The target is UPF0235 protein DRR08_17095 from Gammaproteobacteria.

Target sequence: MDNYQLPITNYQLPITNYQLPITKNGEKVMTFYHWEGEDLVLFVHVQPRASRAGIVGVHGDKLKVKITSAPVDGQANADVCKLFSKVFGVAKSRIVLRSGHTSRDKCFCIKSPKNLPDLIASPMRISR

Starting nanobody, numbered sequentially along the chain: EVQLVESGGGLVQAGGSLRLSCVASGITISNRAIAWYRQPPGNERDWVATIEGGITTYADSVKGRFTVSRDNAKNTLYLQMNSLEPEDTATYYCWDFRKRIWGQGTLVTVSS

Predicted starting complex, target first:
């Protein structure tokens, strides 16, 4: 249970161009991530053909990541899964591509991540 | 304004079939990734399936039983649910990945 007059999300939230904007009736606008229980959903923009793989930062409502492979087919998706496996501390089988199979804009689900970068707040502080 | 409106939910016996519809307005579904989600009573929303271009993907729990399709002329997404089980009982929602908009949901109850 919780204790606050708060919007759903608070500090430890990633900072984009704004603090999380509030819609009518106090509802929060999604940023580059949200939680489905203990599973983390990420909205990602992929920059291919980089010299090193890595997380670049938050750009608008997406997490920009770079990968070394060309932008084609499943290699880009596999490279992002490899990066996220290291970053979030989970096996690649726990990383599910939900959308963006042939697009640079992708949605991934990370099942029960063991590690979180500072950009992402833990779900334990999200009240209702 | 973008809206997604689900329909077709109801009470069905285990082993039965049901087809859900999601009518979209304010977006054209043929060029987007649209998903079905479901929320079982007392639980969180779970991803069910996504259609994106000619590609469909499914959660393991529904593979082989559920099929997503769409009618671009009617701007409508469908979920054909076969071999329904009591654990498929949930409110089913459409979701647009780009606008991040939910529909109102349609309740499916599967009785044993």
């Amino acid at each position: 249970m919780d204790n606050y007059q708060l919007p759903i999300t608070n500090y430890q939230l990633p900072i984009t161009n704004y603090q999380l904007p509030i819609t009518k009736n106090g509802e929060k606008v999604m940023t580059f991530y949200h939680w489905e229980g203990e599973d983390l959903v990420l909205f990602v923009h992929v920059q291919p053909r980089a010299s090193r793989a890595g997380i670049v930062g938050v750009h608008g409502d997406k997490l920009k990541v770079k990968i070394t492979s060309a932008p084609v087919d499943g290699q880009a998706n596999a490279d992002v899964c490899k990066l996220f496996s290291k970053v979030f501390g989970v096996a690649k089988s726990r990383i599910v591509l939900r959308s963006g199979h042939t697009s640079r804009d992708k949605c991934f689900c990370i099942k029960s991540p063991k590690n979180l970068p500072d950009l992402i707040a833990s779900p334990m502080r999200i009240s209702r | 304004e973008v809206q997604l409106v689900e329909s077709g939910g109801g009470l069905v016996q285990a082993g039965g079939s049901l087809r859900l519809s999601c009518v979209a307005s304010g977006i054209t579904i043929s060029n987007r990734a649209i998903a079905w989600y479901r929320q079982p009573p007392g639980n969180e929303r779970d991803w069910v399936a996504t259609i994106e271009g000619g590609i469909t993907t499914y959660a393991d729990s529904v593979k082989g039983r559920f099929t997503v399709s769409r009618d671009n002329a009617k701007n409508t997404l469908y979920l054909q649910m076969n071999s329904l089980e009591p654990e498929d009982t949930a409110t089913y929602y459409c979701w647009d990945f780009r606008k991040r908009i939910w529909g109102q949901g349609t309740l499916v109850t599967v009785s044993s």

All structures and binding outcomes here are computed predictions, not experimental measurements.

## Round 1: F97K

The predicted interaction with the target suffers when the binder carries F97K in CDR3. F97 rests against target R98, S99 and C107, whereas the lysine variant cannot be placed reliably. Trading an aromatic ring for a positive charge beside an arginine is probably unfavorable. The starting design remains the parent sequence.

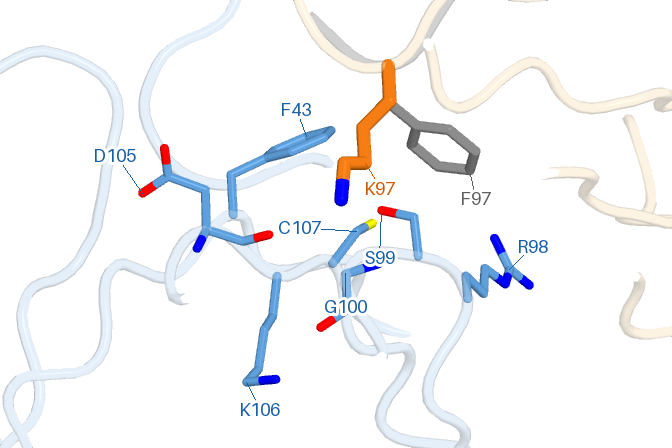
F97K is overlaid on the earlier pose, with the old side chain gray, the new one orange and target residues, including R98, S99 and C107, blue. In every panel, a dashed line is a polar contact in that particular model; the description keeps to bonds found in a majority of the models.

## Round 2: K99L

With K99L in CDR3, the complex is predicted to form more readily. Neither residue makes a steady contact with the target, so the contacts do not explain the gain. K99L joins the parent sequence.

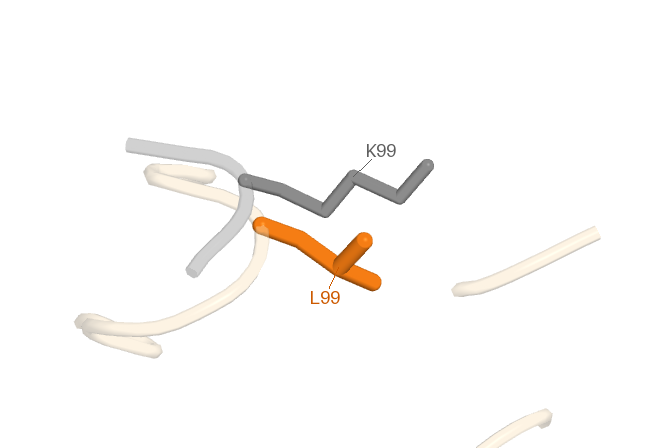
K99L is shown with no target residue near enough to draw.

## Round 3: I101P

With the parent sequence as the baseline, I101P in CDR3 lowers predicted affinity. Isoleucine has no lasting target contact, and proline only grazes target K28. The backbone of binder R100 gains a hydrogen bond to K28, but framework W47 loses contact with target V96. Proline may constrain the loop in a way that disturbs packing elsewhere, and I101 stays.

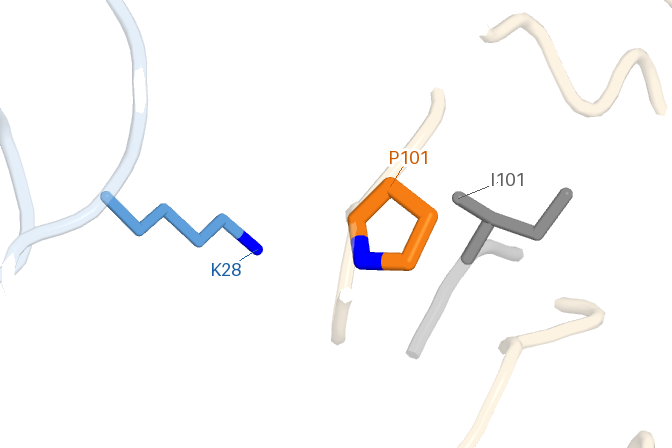
I101P is shown beside target K28.

## Round 4: R100Q

Versus the parent sequence, the CDR3 variant R100Q is predicted to be a far weaker binder. R100 lies against target M30, F43 and D61, hydrogen bonds to the backbones of T31 and D61, and forms a salt bridge with D61, despite the nearby positive charge of target K62. Glutamine, shorter and neutral, probably cannot sustain this network, and no dependable binding geometry emerges. R100 is retained.

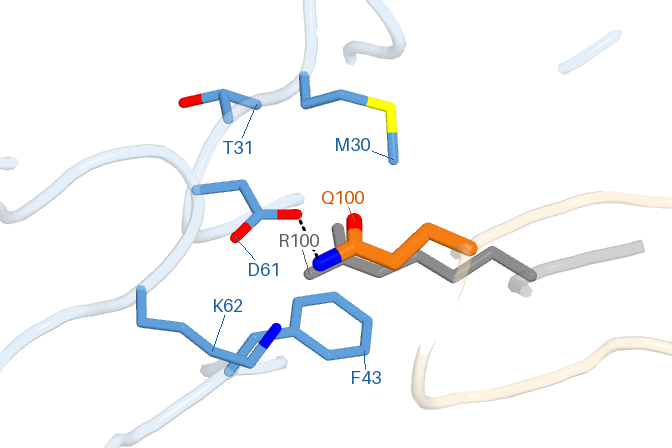
R100Q is shown among target M30, T31, F43, D61 and K62.

## Round 5: I55W

The modelled interaction benefits from I55W in CDR2. Isoleucine contacts target H101, while tryptophan reaches both H101 and T102. The binder shifts, and its T57 gains a hydrogen bond to H101. The broad indole ring plausibly covers this target loop better, and I55W is carried forward with K99L.

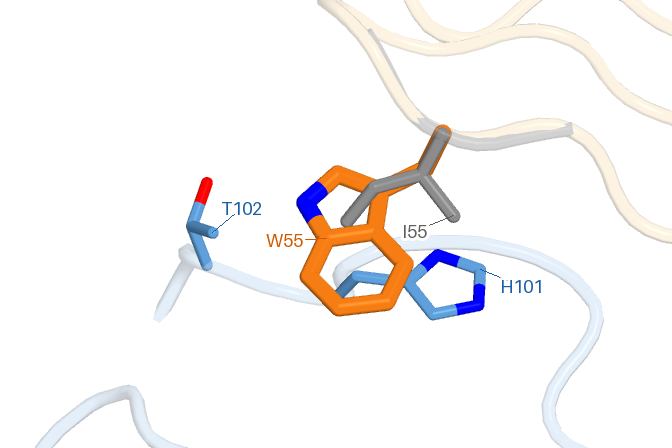
I55W is shown with target H101 and T102, the old binder overlaid on the new pose.

## Round 6: R100P

With R100P in CDR3, the complex is expected to form far less readily. Arginine supplies the salt bridge to target D61 and hydrogen bonds to the target backbone, whereas the variant has no reliable placement. Proline lacks both charge and hydrogen bond donors and may also distort the loop. The parent sequence is unchanged.

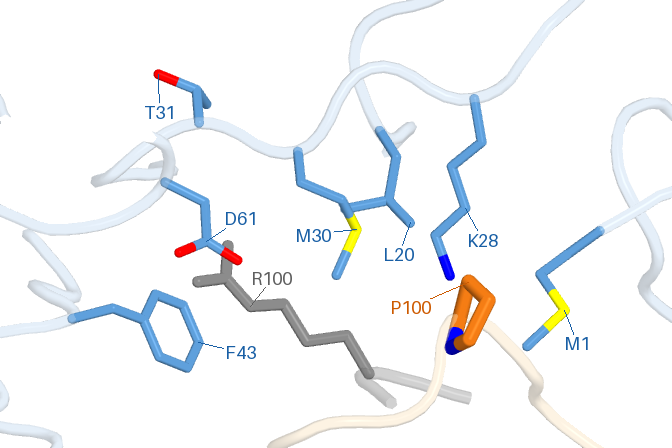
R100P is overlaid on the earlier pose, near target residues including K28, M30, T31, F43 and D61.

## Round 7: F97L

Relative to the parent sequence, F97L in CDR3 sharply lowers computed affinity. Leucine keeps the contact with target C107 but loses R98 and S99. The binder shifts and picks up contacts with target H34, E36 and S99 through other residues, while its T50 loses a hydrogen bond to the target R98 backbone. Hydrophobicity alone seems insufficient without the ring's size and shape, and F97 stays.

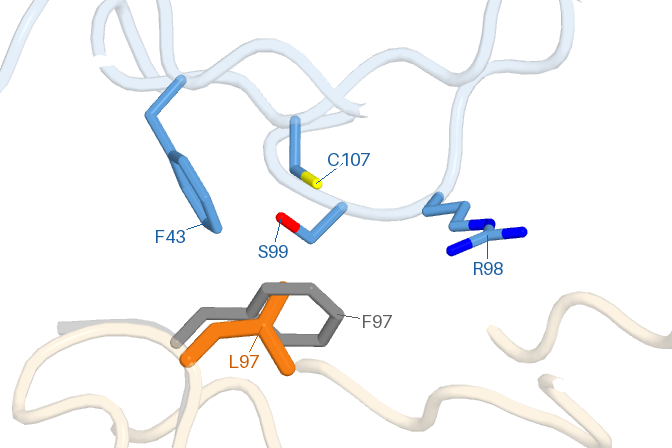
F97L is shown with target F43, R98, S99 and C107.

## Round 8: E52Q

Versus the parent sequence, the CDR2 variant E52Q is predicted to bind about equally well. E52 hydrogen bonds to the backbones of target G100 and H101, while glutamine keeps only the G100 bond. As the pose moves, binder T57 loses its bond to H101, but W55 gains packing against target L97, R98 and S99. These changes may offset each other, and the mutation is not adopted.

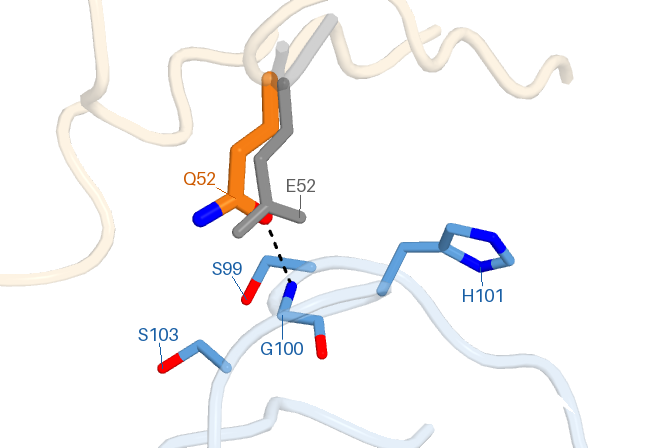
E52Q is shown with target S99, G100, H101 and S103.

## Round 9: E52R

The predicted interaction suffers greatly with E52R. Glutamate can accept hydrogen bonds from the backbone of target G100 and H101, but the arginine variant finds no convincing arrangement. A longer, positive side chain that donates hydrogen bonds is probably a poor match for this loop. E52 is kept.

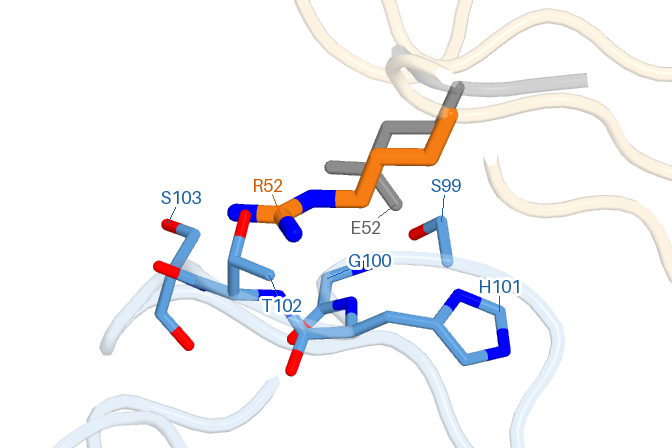
E52R is overlaid on the earlier pose beside target S99 through S103.

## Round 10: F97S

With F97S in CDR3, the modelled complex forms far less readily. Packing against target R98, S99 and C107 gives way to glancing contacts with F43 and S99. The shifted binder gains some packing through E52 and W95, but loses the W47 contact with target V96 and the hydrogen bonds from E44 and T50 to the target backbone. The phenylalanine ring appears to help seat the wider interface, and it stays.

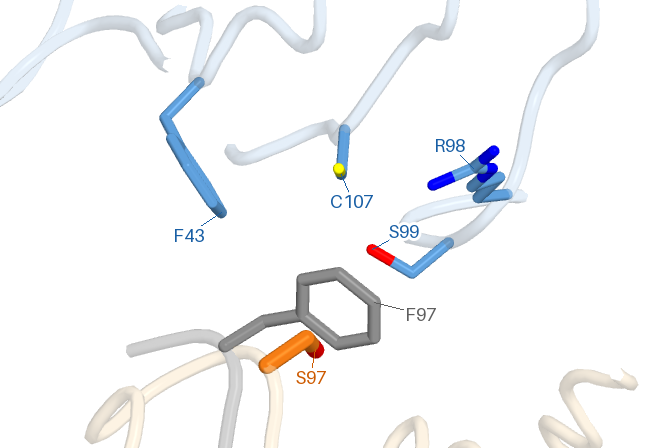
F97S is shown with target F43, R98, S99 and C107.

## Round 11: L99R

Taking the parent sequence as the baseline, L99R in CDR3 lowers predicted affinity. In the current complex, the L99 backbone hydrogen bonds to target K28; arginine loses that bond and merely brushes target M30. Both lysine and arginine fare worse than leucine, suggesting that positive charge is unhelpful here, although a backbone contact does not explain why. L99 remains.

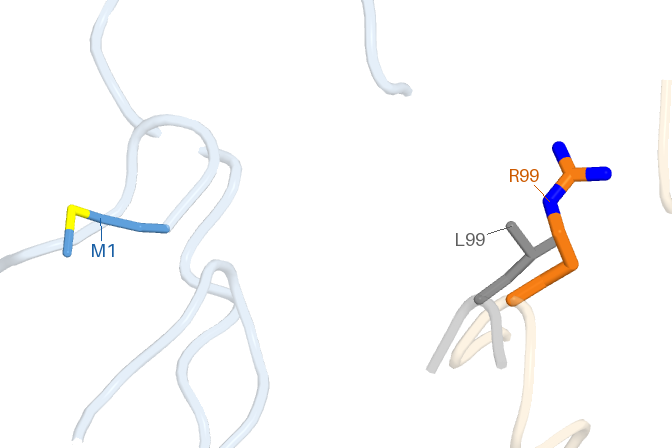
L99R is shown with target M1.

## Round 12: E52L

Versus the parent sequence, the CDR2 variant E52L is expected to be a much weaker binder. The leucine side chain cannot replace glutamate's hydrogen bonds to target G100 and H101, and the variant's position on the target is uncertain. Since glutamine is tolerated, accepting a hydrogen bond probably matters more than carrying a negative charge. E52 is retained.

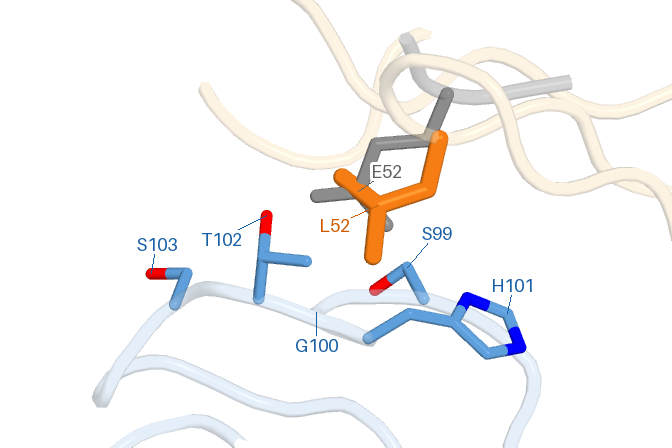
E52L is overlaid on the earlier pose beside target S99 through S103.

## Round 13: T57V

The computed interaction benefits from T57V in CDR2. Threonine hydrogen bonds to target H101, whereas the similarly sized but nonpolar valine lightly touches target L97 and R98. The pose shifts, and binder W55 gains packing along target L97, R98 and S99. Removing the hydroxyl may free the binder to settle its tryptophan against that strand. T57V enters the parent sequence.

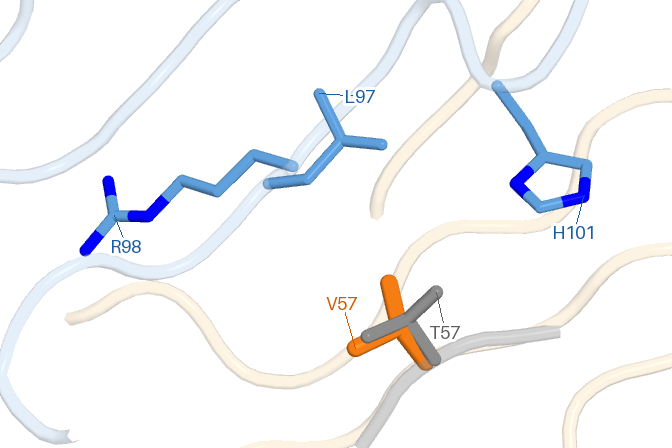
T57V is shown with target L97, R98 and H101.

## Round 14: W55I

Upon the CDR2 reversion W55I, the complex is predicted to form far less readily. W55 now covers target L97, R98, S99 and H101 and also hydrogen bonds to H101. Isoleucine retains only the packing against H101, and a new contact between binder V57 and that histidine apparently cannot compensate. W55 stays.

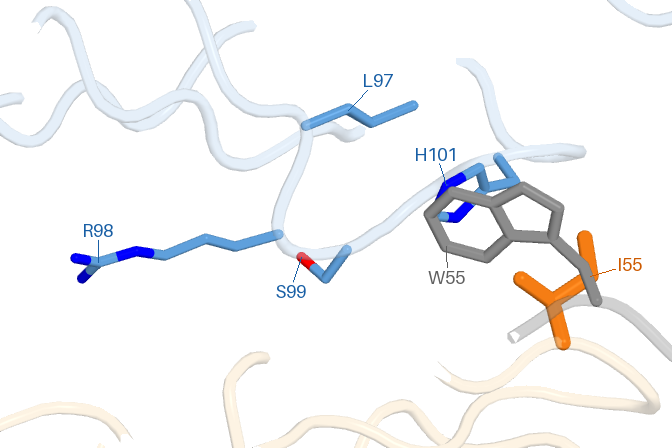
W55I is shown with target L97, R98, S99 and H101.

## Round 15: R100W

Compared with the parent sequence, R100W in CDR3 lowers modelled affinity. Tryptophan preserves packing against target M30 and F43 and adds P21, but loses the polar bonds to T31 and D61. Framework Y37 also loses its hydrogen bond to target E36. The retained packing may explain why the penalty is milder than those of glutamine and proline in earlier backgrounds. R100 is kept.

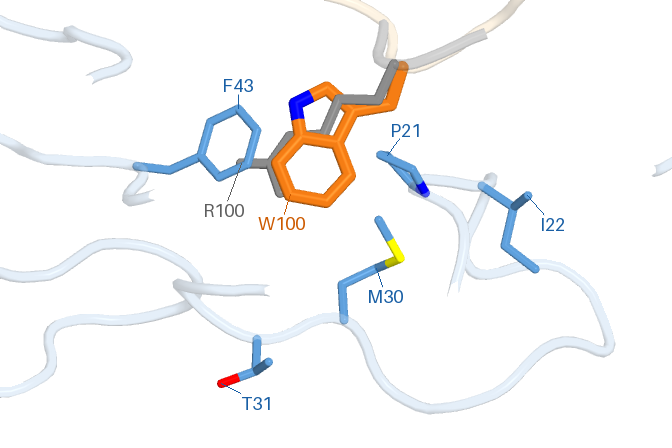
R100W is shown with target P21, I22, M30, T31 and F43, the old binder overlaid on the new pose.

## Round 16: W55L

Versus the parent sequence, the CDR2 variant W55L is predicted to bind far more weakly. Like isoleucine, leucine reaches only target H101, giving up the hydrogen bond and the packing along L97 to S99. The bond from binder Y37 to target E36 also disappears. An aliphatic side chain seems too small to span this surface, and W55 remains.

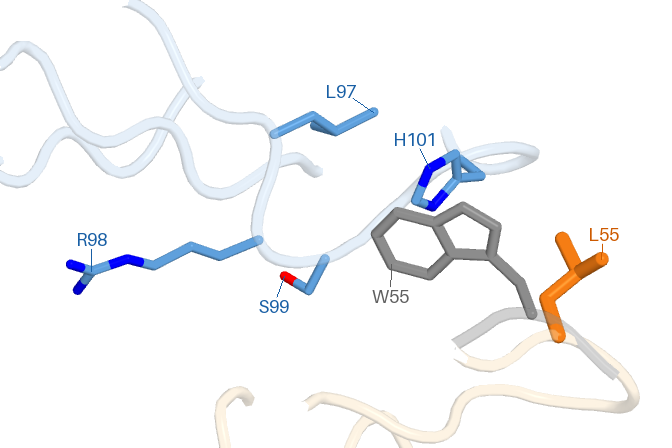
W55L is shown with target L97, R98, S99 and H101.

## Round 17: W55G

The predicted interaction suffers severely with W55G. Glycine maintains none of tryptophan's contacts with target L97, R98, S99 and H101, although binder E52 gains packing against S99. This supports the inference that the position needs a large side chain, and the parent sequence stands.

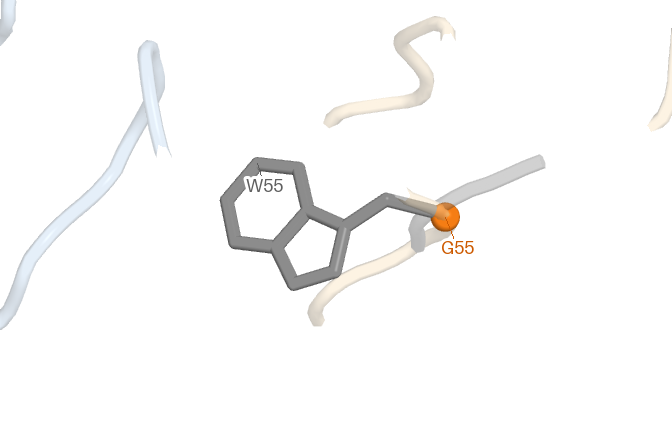
W55G is shown with the old binder overlaid on the new pose and no target residue near enough to draw.

## Round 18: V57A

With V57A in CDR2, the complex is expected to form about as readily. Valine skims target L97 and R98, and alanine skims only L97. The pose shifts and binder Y37 loses its bond to target E36, with no clear cost. Valine's advantage over threonine therefore probably owes little to its own packing. V57 is retained.

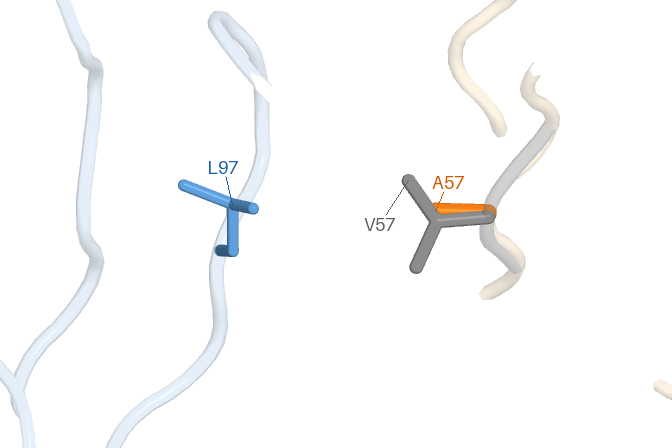
V57A is shown with target L97, the old binder overlaid on the new pose.

## The resulting design

The best design carries K99L, I55W and T57V. It is predicted to bind far better than the starting nanobody, and its interface is modelled with confidence.

Final sequence: EVQLVESGGGLVQAGGSLRLSCVASGITISNRAIAWYRQPPGNERDWVATIEGGWTVYADSVKGRFTVSRDNAKNTLYLQMNSLEPEDTATYYCWDFRLRIWGQGTLVTVSS

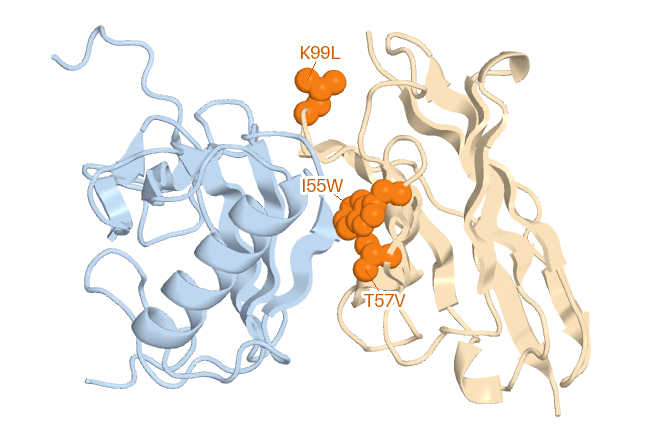
The final complex is shown with the target pale blue, the binder pale orange and the side chains that differ from the start as orange spheres.

The predictions favor a binder that covers the target segment from L97 to H101 with aromatic side chains: tryptophan at binder position 55 and phenylalanine at 97. They also favor a hydrogen bond acceptor at 52, glutamate or glutamine, facing the target backbone at G100, and arginine at binder position 100, combining packing with a salt bridge to target D61. Binder A33, Y37, E44, W47, T50, D60 and W95 complete the modelled interface, though their alternatives are untested.

At the binder's more lightly engaged positions, the predictions prefer valine or alanine to threonine at 57, and leucine to a positive residue at 99. They disfavor smaller, nonaromatic residues at 55 and 97, lysine at 97, arginine or leucine at 52, loss of the arginine at 100, and proline at 101.